# A minibinder against a Sphingorhabdus DUF6916 protein

The starting design was a 67-residue minibinder that lay against its target with two helices, the loop between them and an N-terminal loop. The target was a DUF6916 family protein from Sphingorhabdus sp., possibly just one domain of it. All structures and binding outcomes here came from computation, not from experiment.

Target sequence: MSDSEIPFRPMLLEEFTPLLGRVFSADCEPKAAEISLVEAYPLRENAYANRPPFMLIFHSSPEVFLVEGVYVLRCANWGPDRIAIAPIMAPANGMPGQYYQAVFS

Starting binder: QRPLFDEFELKVLKEFIKPMKAVSKVVLEKLGLEPWSEEGIAIYAKIYRVFMKLFKEYIEEERKKRQ

In silico complex, binder last:
């Protein structure tokens, strides 16, 4: 089944907080990439938001480089679902490797 | 679906990412922006896209040589 056959759906922060610290699989060629969910937190609401906005931060080991894009992610019984991610800068005293954001607004 | 890079491409990507991260750190520090702030993320994304464009152009040229 191709990635284009997975429907987009609205998501809530509550889906991800139980998955903090867990490893997600991102469908990639030639093989799936592993990224860990390291932060999940709400963002400032505005009066016109259709849903509460939130941020997810993922981390990958140095050997894994995900470019900006939409990926099919899986974690235990969560997913497969489409999530747009983009690289972000590592924080001070961060772990080696790459950091990514997924923002929902 | 986004592919992972082969061994050559990954080696090259690492060499493009090093200066990109160094430039990004200096820029955000001079602007007083936190890495995960809305403004910090936006500026990092702009820098990242420039470096990725250069990386892709280099890889495309190398692929032509290997043909």
């Amino acid at each position: 089944m191709s990635d284009s056959e997975i429907p987009f759906r609205p998501m809530l922060l509550e889906e991800f907080t139980p998955l903090l610290g867990r490893v997600f699989s991102a469908d990639c060629e030639p093989k799936a990439a592993e990224i860990s969910l390291v932060e999940a937190y709400p963002l400032r609401e505005n009066a016109y938001a259709n849903r509460p906005p939130f941020m997810l931060i993922f981390h990958s080991s140095p050997e894994v480089f995900l470019v900006e894009g939409v990926y099919v992610l899986r974690c235990a019984n969560w997913g497969p679902d489409r999530i747009a991610i983009a690289p972000i800068m590592a924080p001070a005293n961060g772990m080696p490797g790459q950091y990514y954001q997924a923002v929902f607004s | 679906q986004r592919p992972l890079f082969d061994e050559f491409e990954l080696k090259v990507l690492k060499e493009f990412i090093k200066p990109m991260k160094a430039v990004s750190k200096v820029v955000l520090e001079k602007l007083g922006l936190e890495p995960w702030s809305e403004e910090g993320i936006a500026i990092y994304a702009k820098i990242y896209r420039v470096f990725m464009k250069l990386f892709k152009e280099y890889i495309e040229e190398e692929r032509k040589k290997r043909q």

On helix 1, binder Leu13 and Ile17 rested on target Phe65, and binder Lys21 hydrogen-bonded to target Gly97 and Gln98. The end of that helix, the connecting loop and helix 2 gathered around the target segment from Pro87 to Pro91, while the N-terminal loop lay near target Glu29 and Tyr71.

All mutations were in the binder. Each variant was made from, and compared with, the incumbent, meaning the best design up to that point.

## Helix 2 and the approach to target Pro87 and Met89

Tyr48→Glu, in helix 2, came out far behind in the prediction. The tyrosine had packed against target Pro87, and the variant could not be placed reliably on the target. Aromatic rings stack well on proline, whereas glutamate offered no such face and may have been repelled by nearby target Glu68.

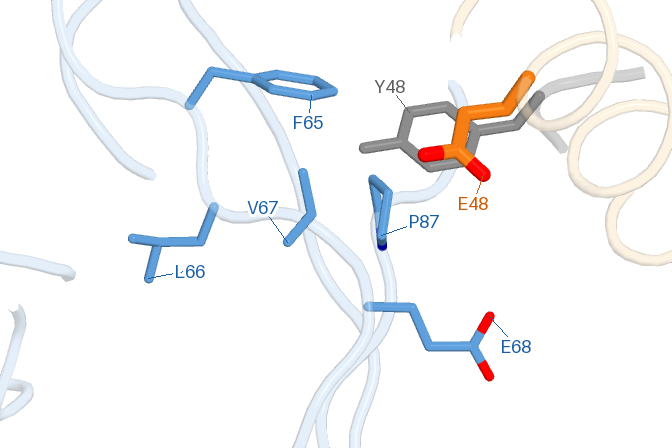
Tyr48→Glu near target Phe65, Glu68 and Pro87, with the old side chain in gray, the new one in orange and target residues in blue. Dashes in these pictures mark polar contacts in a single prediction; some don't hold up in repeat predictions, and the text doesn't count them.

Tyr44→Asn + Arg49→Trp, both in helix 2, ranked much lower, with no dependable binding mode. Tyr44 had covered target Pro87, Ile88 and Met89, a greasy patch that small, polar asparagine would suit poorly. Tryptophan also could not reproduce the salt bridge from Arg49 to target Glu68, so either mutation could have contributed.

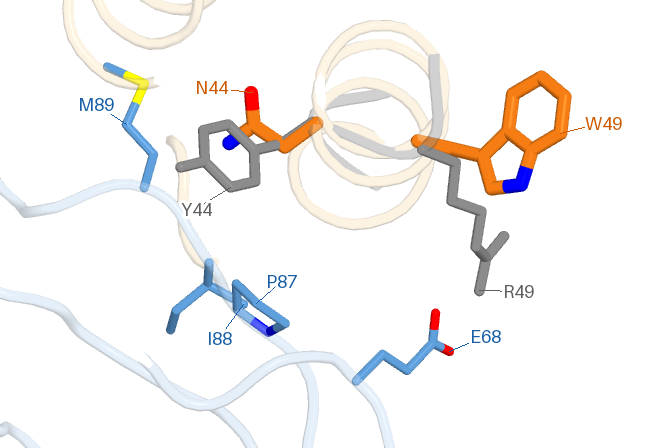
Tyr44→Asn + Arg49→Trp overlaid on the earlier pose, with target Glu68, Pro87, Ile88 and Met89.

For Pro35→Met, in the connecting loop, the predicted effect was strongly negative. The proline had lain against target Met89, and the modelled complex became uncertain without it. Methionine is also hydrophobic, so the problem may have been flexibility: proline restricts the backbone and could have held neighbouring binder Trp36 in position.

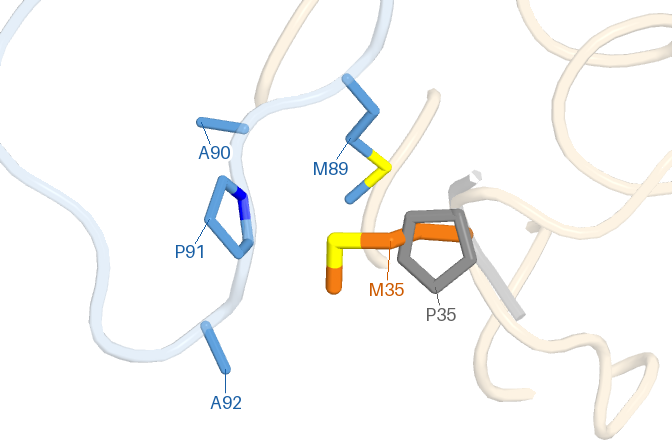
Pro35→Met beside target Met89, Ala90 and Pro91.

Tyr44→Gly + Tyr48→Leu underperformed badly in silico. Both helix 2 rings that had met target Pro87 were gone, and no convincing pose emerged. Glycine leaves no side chain to pack and tends to weaken helices, while leucine lacks a flat face, but their effects could not be separated.

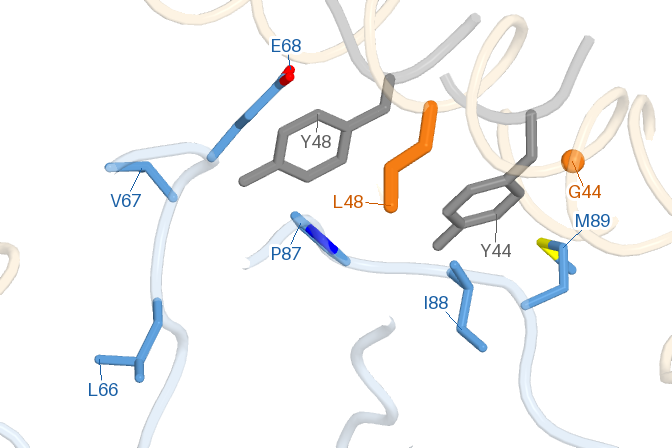
Tyr44→Gly + Tyr48→Leu near target Glu68, Pro87, Ile88 and Met89.

Tyr44→Ile alone was expected to reduce affinity sharply. The variant had no trustworthy placement, although isoleucine is hydrophobic like the patch from target Pro87 to Met89. This suggested that the site needed the reach and breadth of the ring as well as its nonpolar character.

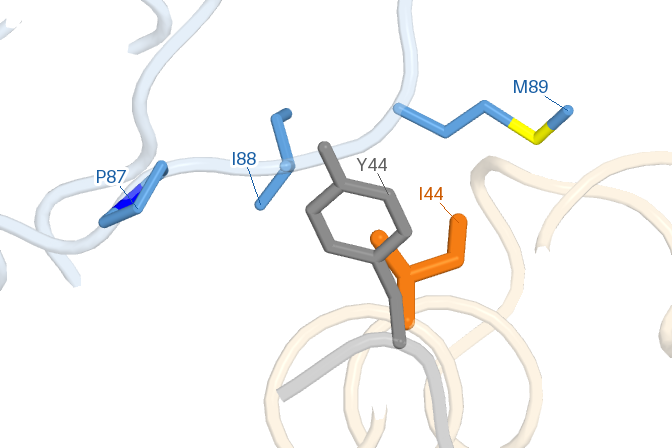
Tyr44→Ile facing target Pro87, Ile88 and Met89.

Leu28→Phe + Tyr44→Leu fell far behind in the prediction. Leu28, in helix 1, had shared target Met89 with Tyr44, and the variant's position on the target was unresolved. The previous result made the loss of Tyr44 the likelier cause, though this pair could not show what Phe28 did by itself.

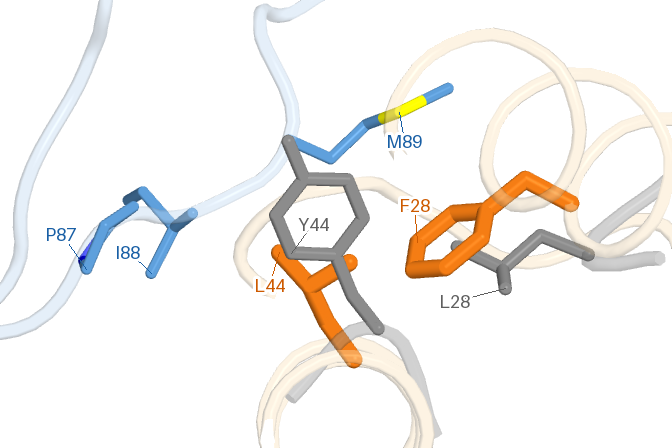
Leu28→Phe + Tyr44→Leu around target Pro87, Ile88 and Met89.

## Helix 1 and the N-terminal loop

Leu13→Gln, in helix 1, ranked lower. Leucine had packed on target Phe65, but the variant adopted a different pose, in which glutamine touched target Met89 and hydrogen-bonded to its backbone. A polar amide probably suited Phe65 less well, and the new bond belonged to an arrangement that was less favorable overall.

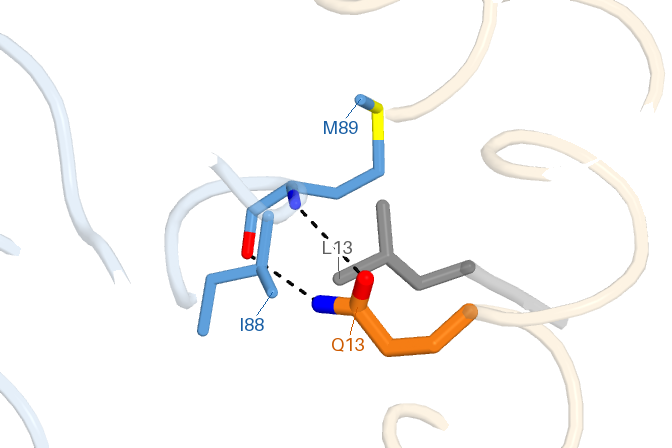
Leu13→Gln near target Ile88 and Met89, with the old binder overlaid on the new pose.

The predicted effect of Leu13→Tyr + Tyr44→Arg was large and negative. The original residues had met target Phe65 and the patch around target Pro87, respectively, and the variant found no reliable pose. Arginine brought a charge to a nonpolar surface, and tyrosine may have been too bulky at position 13, though neither was tested alone.

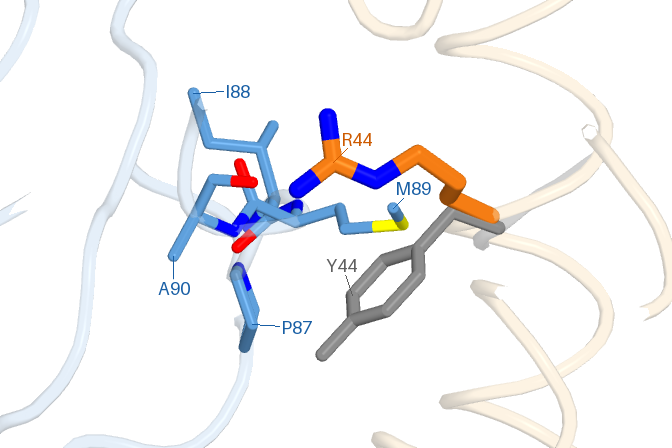
Tyr44→Arg overlaid on the earlier pose, beside target Pro87, Ile88 and Met89.

Arg2→Glu + Leu28→Glu also ranked far lower. Arg2, in the N-terminal loop, had rested on target Tyr71, and Leu28 on target Met89; where the variant would sit was unclear. One carboxylate was introduced near an acidic part of the target and the other beside a hydrophobic side chain, so both were plausible liabilities.

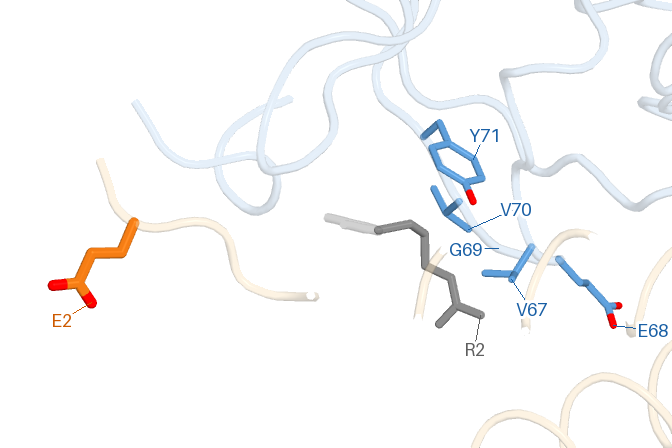
Arg2→Glu overlaid on the earlier pose, near target Val67, Glu68 and Tyr71.

Arg2→Lys left the predicted ranking essentially unchanged. Lysine kept the packing on target Tyr71 and also reached target Cys28, while binder Gln1 lost touch with target Asp3. Either long, positively charged side chain seemed acceptable here, and the incumbent kept its arginine.

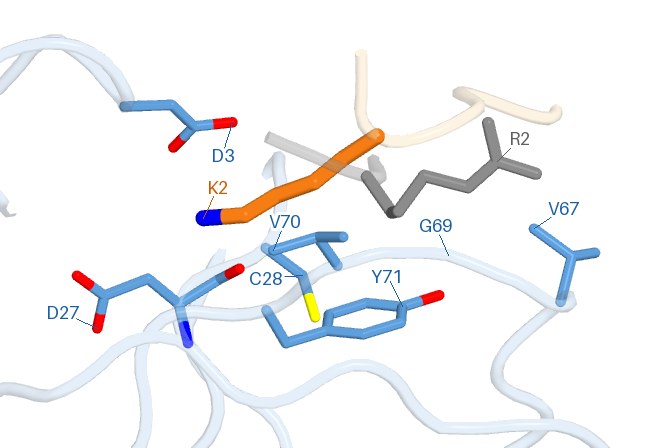
Arg2→Lys with target Asp3, Cys28 and Tyr71.

Ile17→Val + Ser24→Thr, both in helix 1, was expected to reduce affinity. Ile17 had packed on target Phe65 and Ser24 had only grazed target Met89, and the variant's pose was uncertain. Valine may have been too short to reach the ring, or threonine's branching may have disturbed the helix.

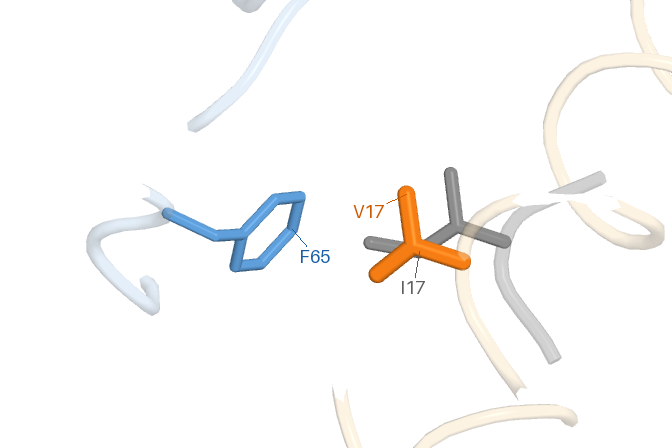
Ile17→Val next to target Phe65.

## The connecting loop and the helix faces

Ile17→Gln + Trp36→Tyr underperformed by a wide margin in silico, leaving no credible model of the complex. Trp36 had nestled among target Glu39, Ile57, Ile88, Pro91 and Tyr99 while hydrogen-bonding to the backbone of target Met89. Tyrosine would probably fill that site less completely, but glutamine also removed a hydrophobic partner of target Phe65, so the cause remained open.

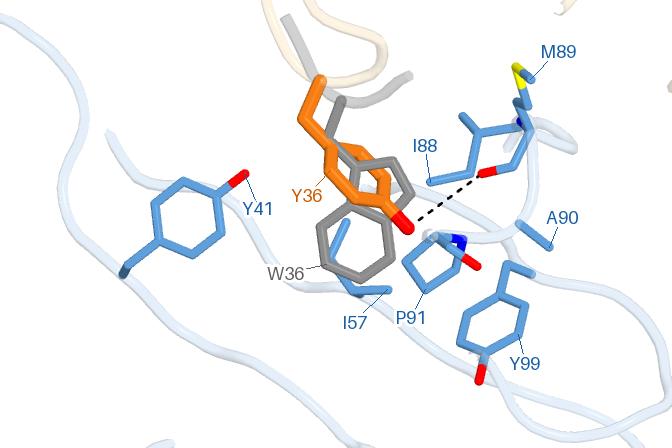
Trp36→Tyr among target Ile57, Ile88, Met89, Pro91 and Tyr99.

Arg49→Gln came out level in the prediction and was not kept. The salt bridge from helix 2 to target Glu68 disappeared, glutamine found no lasting partner, and binder Gln1 again left target Asp3. The bridge apparently contributed little, as is common for charge pairs exposed to water. In hindsight, this pointed toward position 44 in the earlier Tyr44→Asn + Arg49→Trp result.

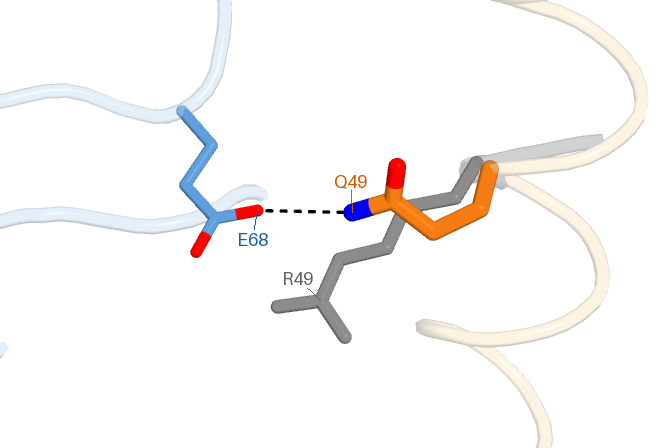
Arg49→Gln near target Glu68.

Leu28→Phe, this time alone, came out far ahead in the prediction and became the incumbent. Like leucine, phenylalanine packed on target Met89, but its broad ring probably suited the sulfur-containing side chain better. Elsewhere, binder Pro3 gained packing on target Tyr71, binder Met20 on target Phe65 and binder Lys21 on target Gln98, while the Gln1 contact and the Arg49 salt bridge were lost. The result implicated Tyr44→Leu in the earlier pairing, where it had evidently masked a useful mutation.

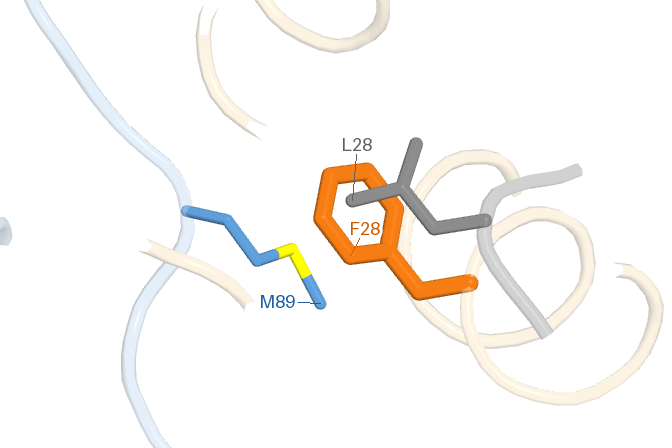
Leu28→Phe against target Met89.

Phe28→Tyr + Arg49→Tyr ranked below the new incumbent. Tyr28 still packed on target Met89, and position 49 had no persistent partner before or after. Binder Arg2 lost a salt bridge to target Glu29, binder Pro35 lost contact with target Ala90, and binder Met52 with target Val67. The added hydroxyl at position 28 may have shifted the fit, but the local contacts did not explain the drop or single out either mutation.

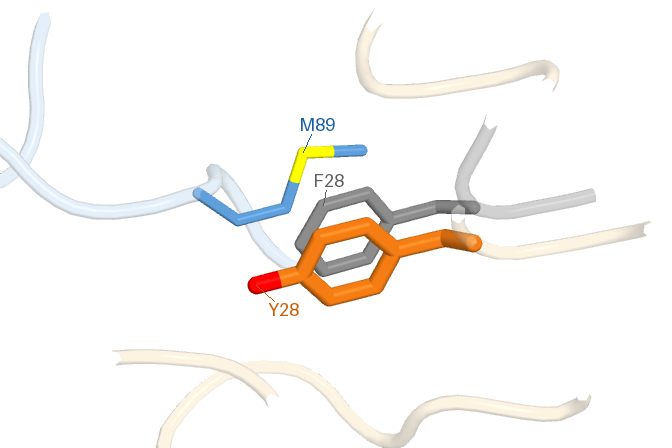
Phe28→Tyr beside target Met89.

## The N-terminal loop and its helix 1 neighbours

Pro3→Gln had a neutral predicted effect and was not carried forward. The proline had touched target Val67 and Tyr71, whereas glutamine made no consistent contact. Packing at this position in the N-terminal loop therefore seemed dispensable.

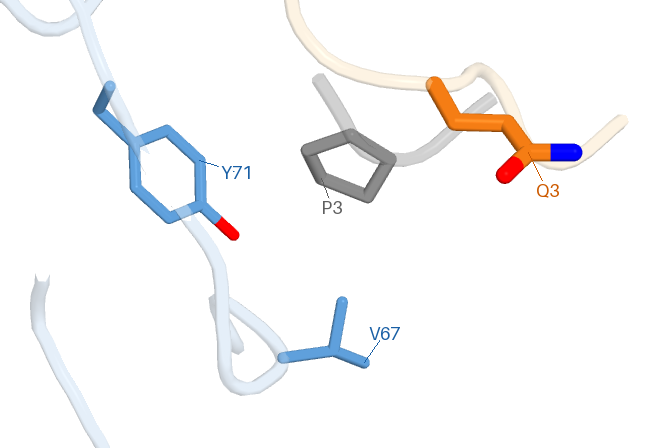
Pro3→Gln near target Val67 and Tyr71.

Leu4→Asn + Lys14→Leu outperformed the incumbent in silico and replaced it, with Phe28 retained. In the N-terminal loop, asparagine kept leucine's contact with target Glu29, and its polar amide may have suited that acidic neighbour. On helix 1, Lys14 had hardly reached target Glu63, whereas leucine packed against it, perhaps along the nonpolar part of the side chain. Binder Ile17 gained packing on target Gln98 as binder Lys21 lost it, and the Arg2 salt bridge and Pro3's contact with target Tyr71 also went. The gain could be credited only to the pair.

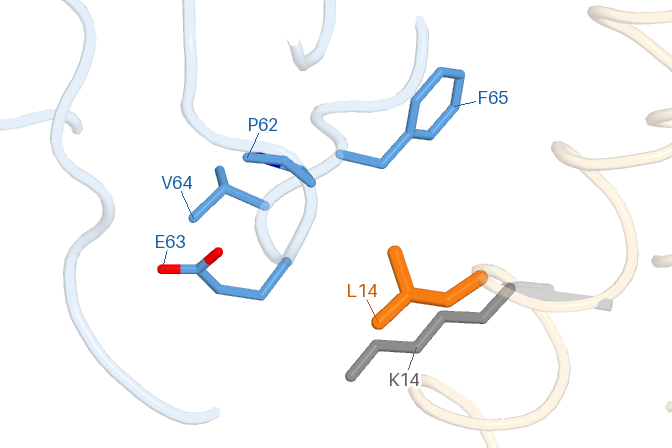
Lys14→Leu beside target Pro62, Glu63, Val64 and Phe65.

Arg2→Asp + Ser24→Phe was expected to reduce affinity greatly, and no well-defined pose remained. In the incumbent, Arg2 had packed on target Cys28 and Tyr71 and hydrogen-bonded to Tyr71 and the backbone of target Asp27. Short, acidic aspartate was unlikely to do the same. Ser24 had by then settled against target Met89, where another ring may have caused crowding, so either mutation could have been responsible.

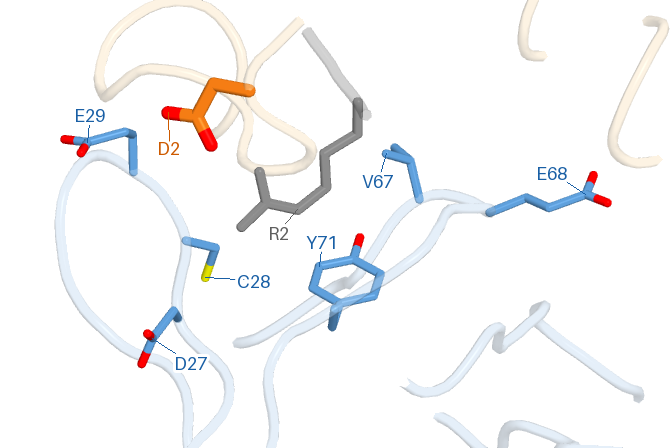
Arg2→Asp overlaid on the earlier pose, with target Asp27, Cys28, Glu29 and Tyr71.

## The resulting design

The best design carried Leu4→Asn + Lys14→Leu + Leu28→Phe. It ranked far above the start, and its interface was predicted with confidence.

Final binder: QRPNFDEFELKVLLEFIKPMKAVSKVVFEKLGLEPWSEEGIAIYAKIYRVFMKLFKEYIEEERKKRQ

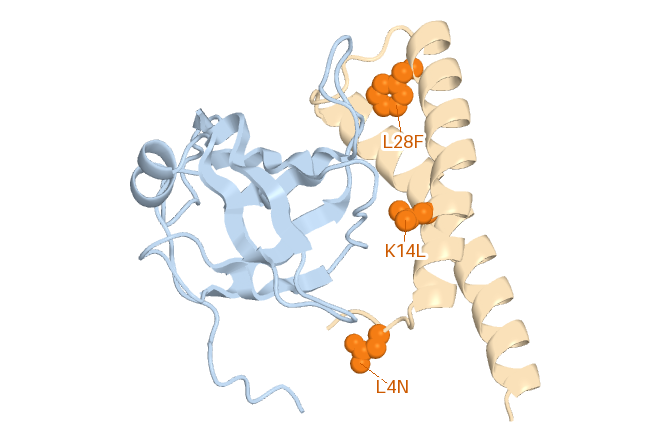
The final complex, with the target in pale blue, the binder in pale orange and side chains that differ from the start as orange spheres.

## What the target wants from a binder

The predictions favored aromatic and other nonpolar side chains around the target segment from Pro87 to Pro91. Binder Phe28 against target Met89 was the clearest gain. Tyr44, Tyr48 and Pro35 were worth keeping, since a single replacement of each was very costly in silico. Trp36 also appeared central from its contacts, although it was only changed as part of a pair.

Around target Phe65, the models favored a hydrophobic helix face formed by binder Leu13, Ile17 and Met20. Leu14 against target Glu63 was favored together with Asn4 against target Glu29. At binder position 2, arginine and lysine served about equally, while Pro3's packing and the Arg49 salt bridge appeared optional.

The predictions argued against giving up the ring at position 44, even for another hydrophobe, and against glutamate at 48, methionine at 35 or glutamine at 13. Acidic residues at 2 or 28 and larger side chains at 24 were also suspect, though that evidence came only from paired mutations.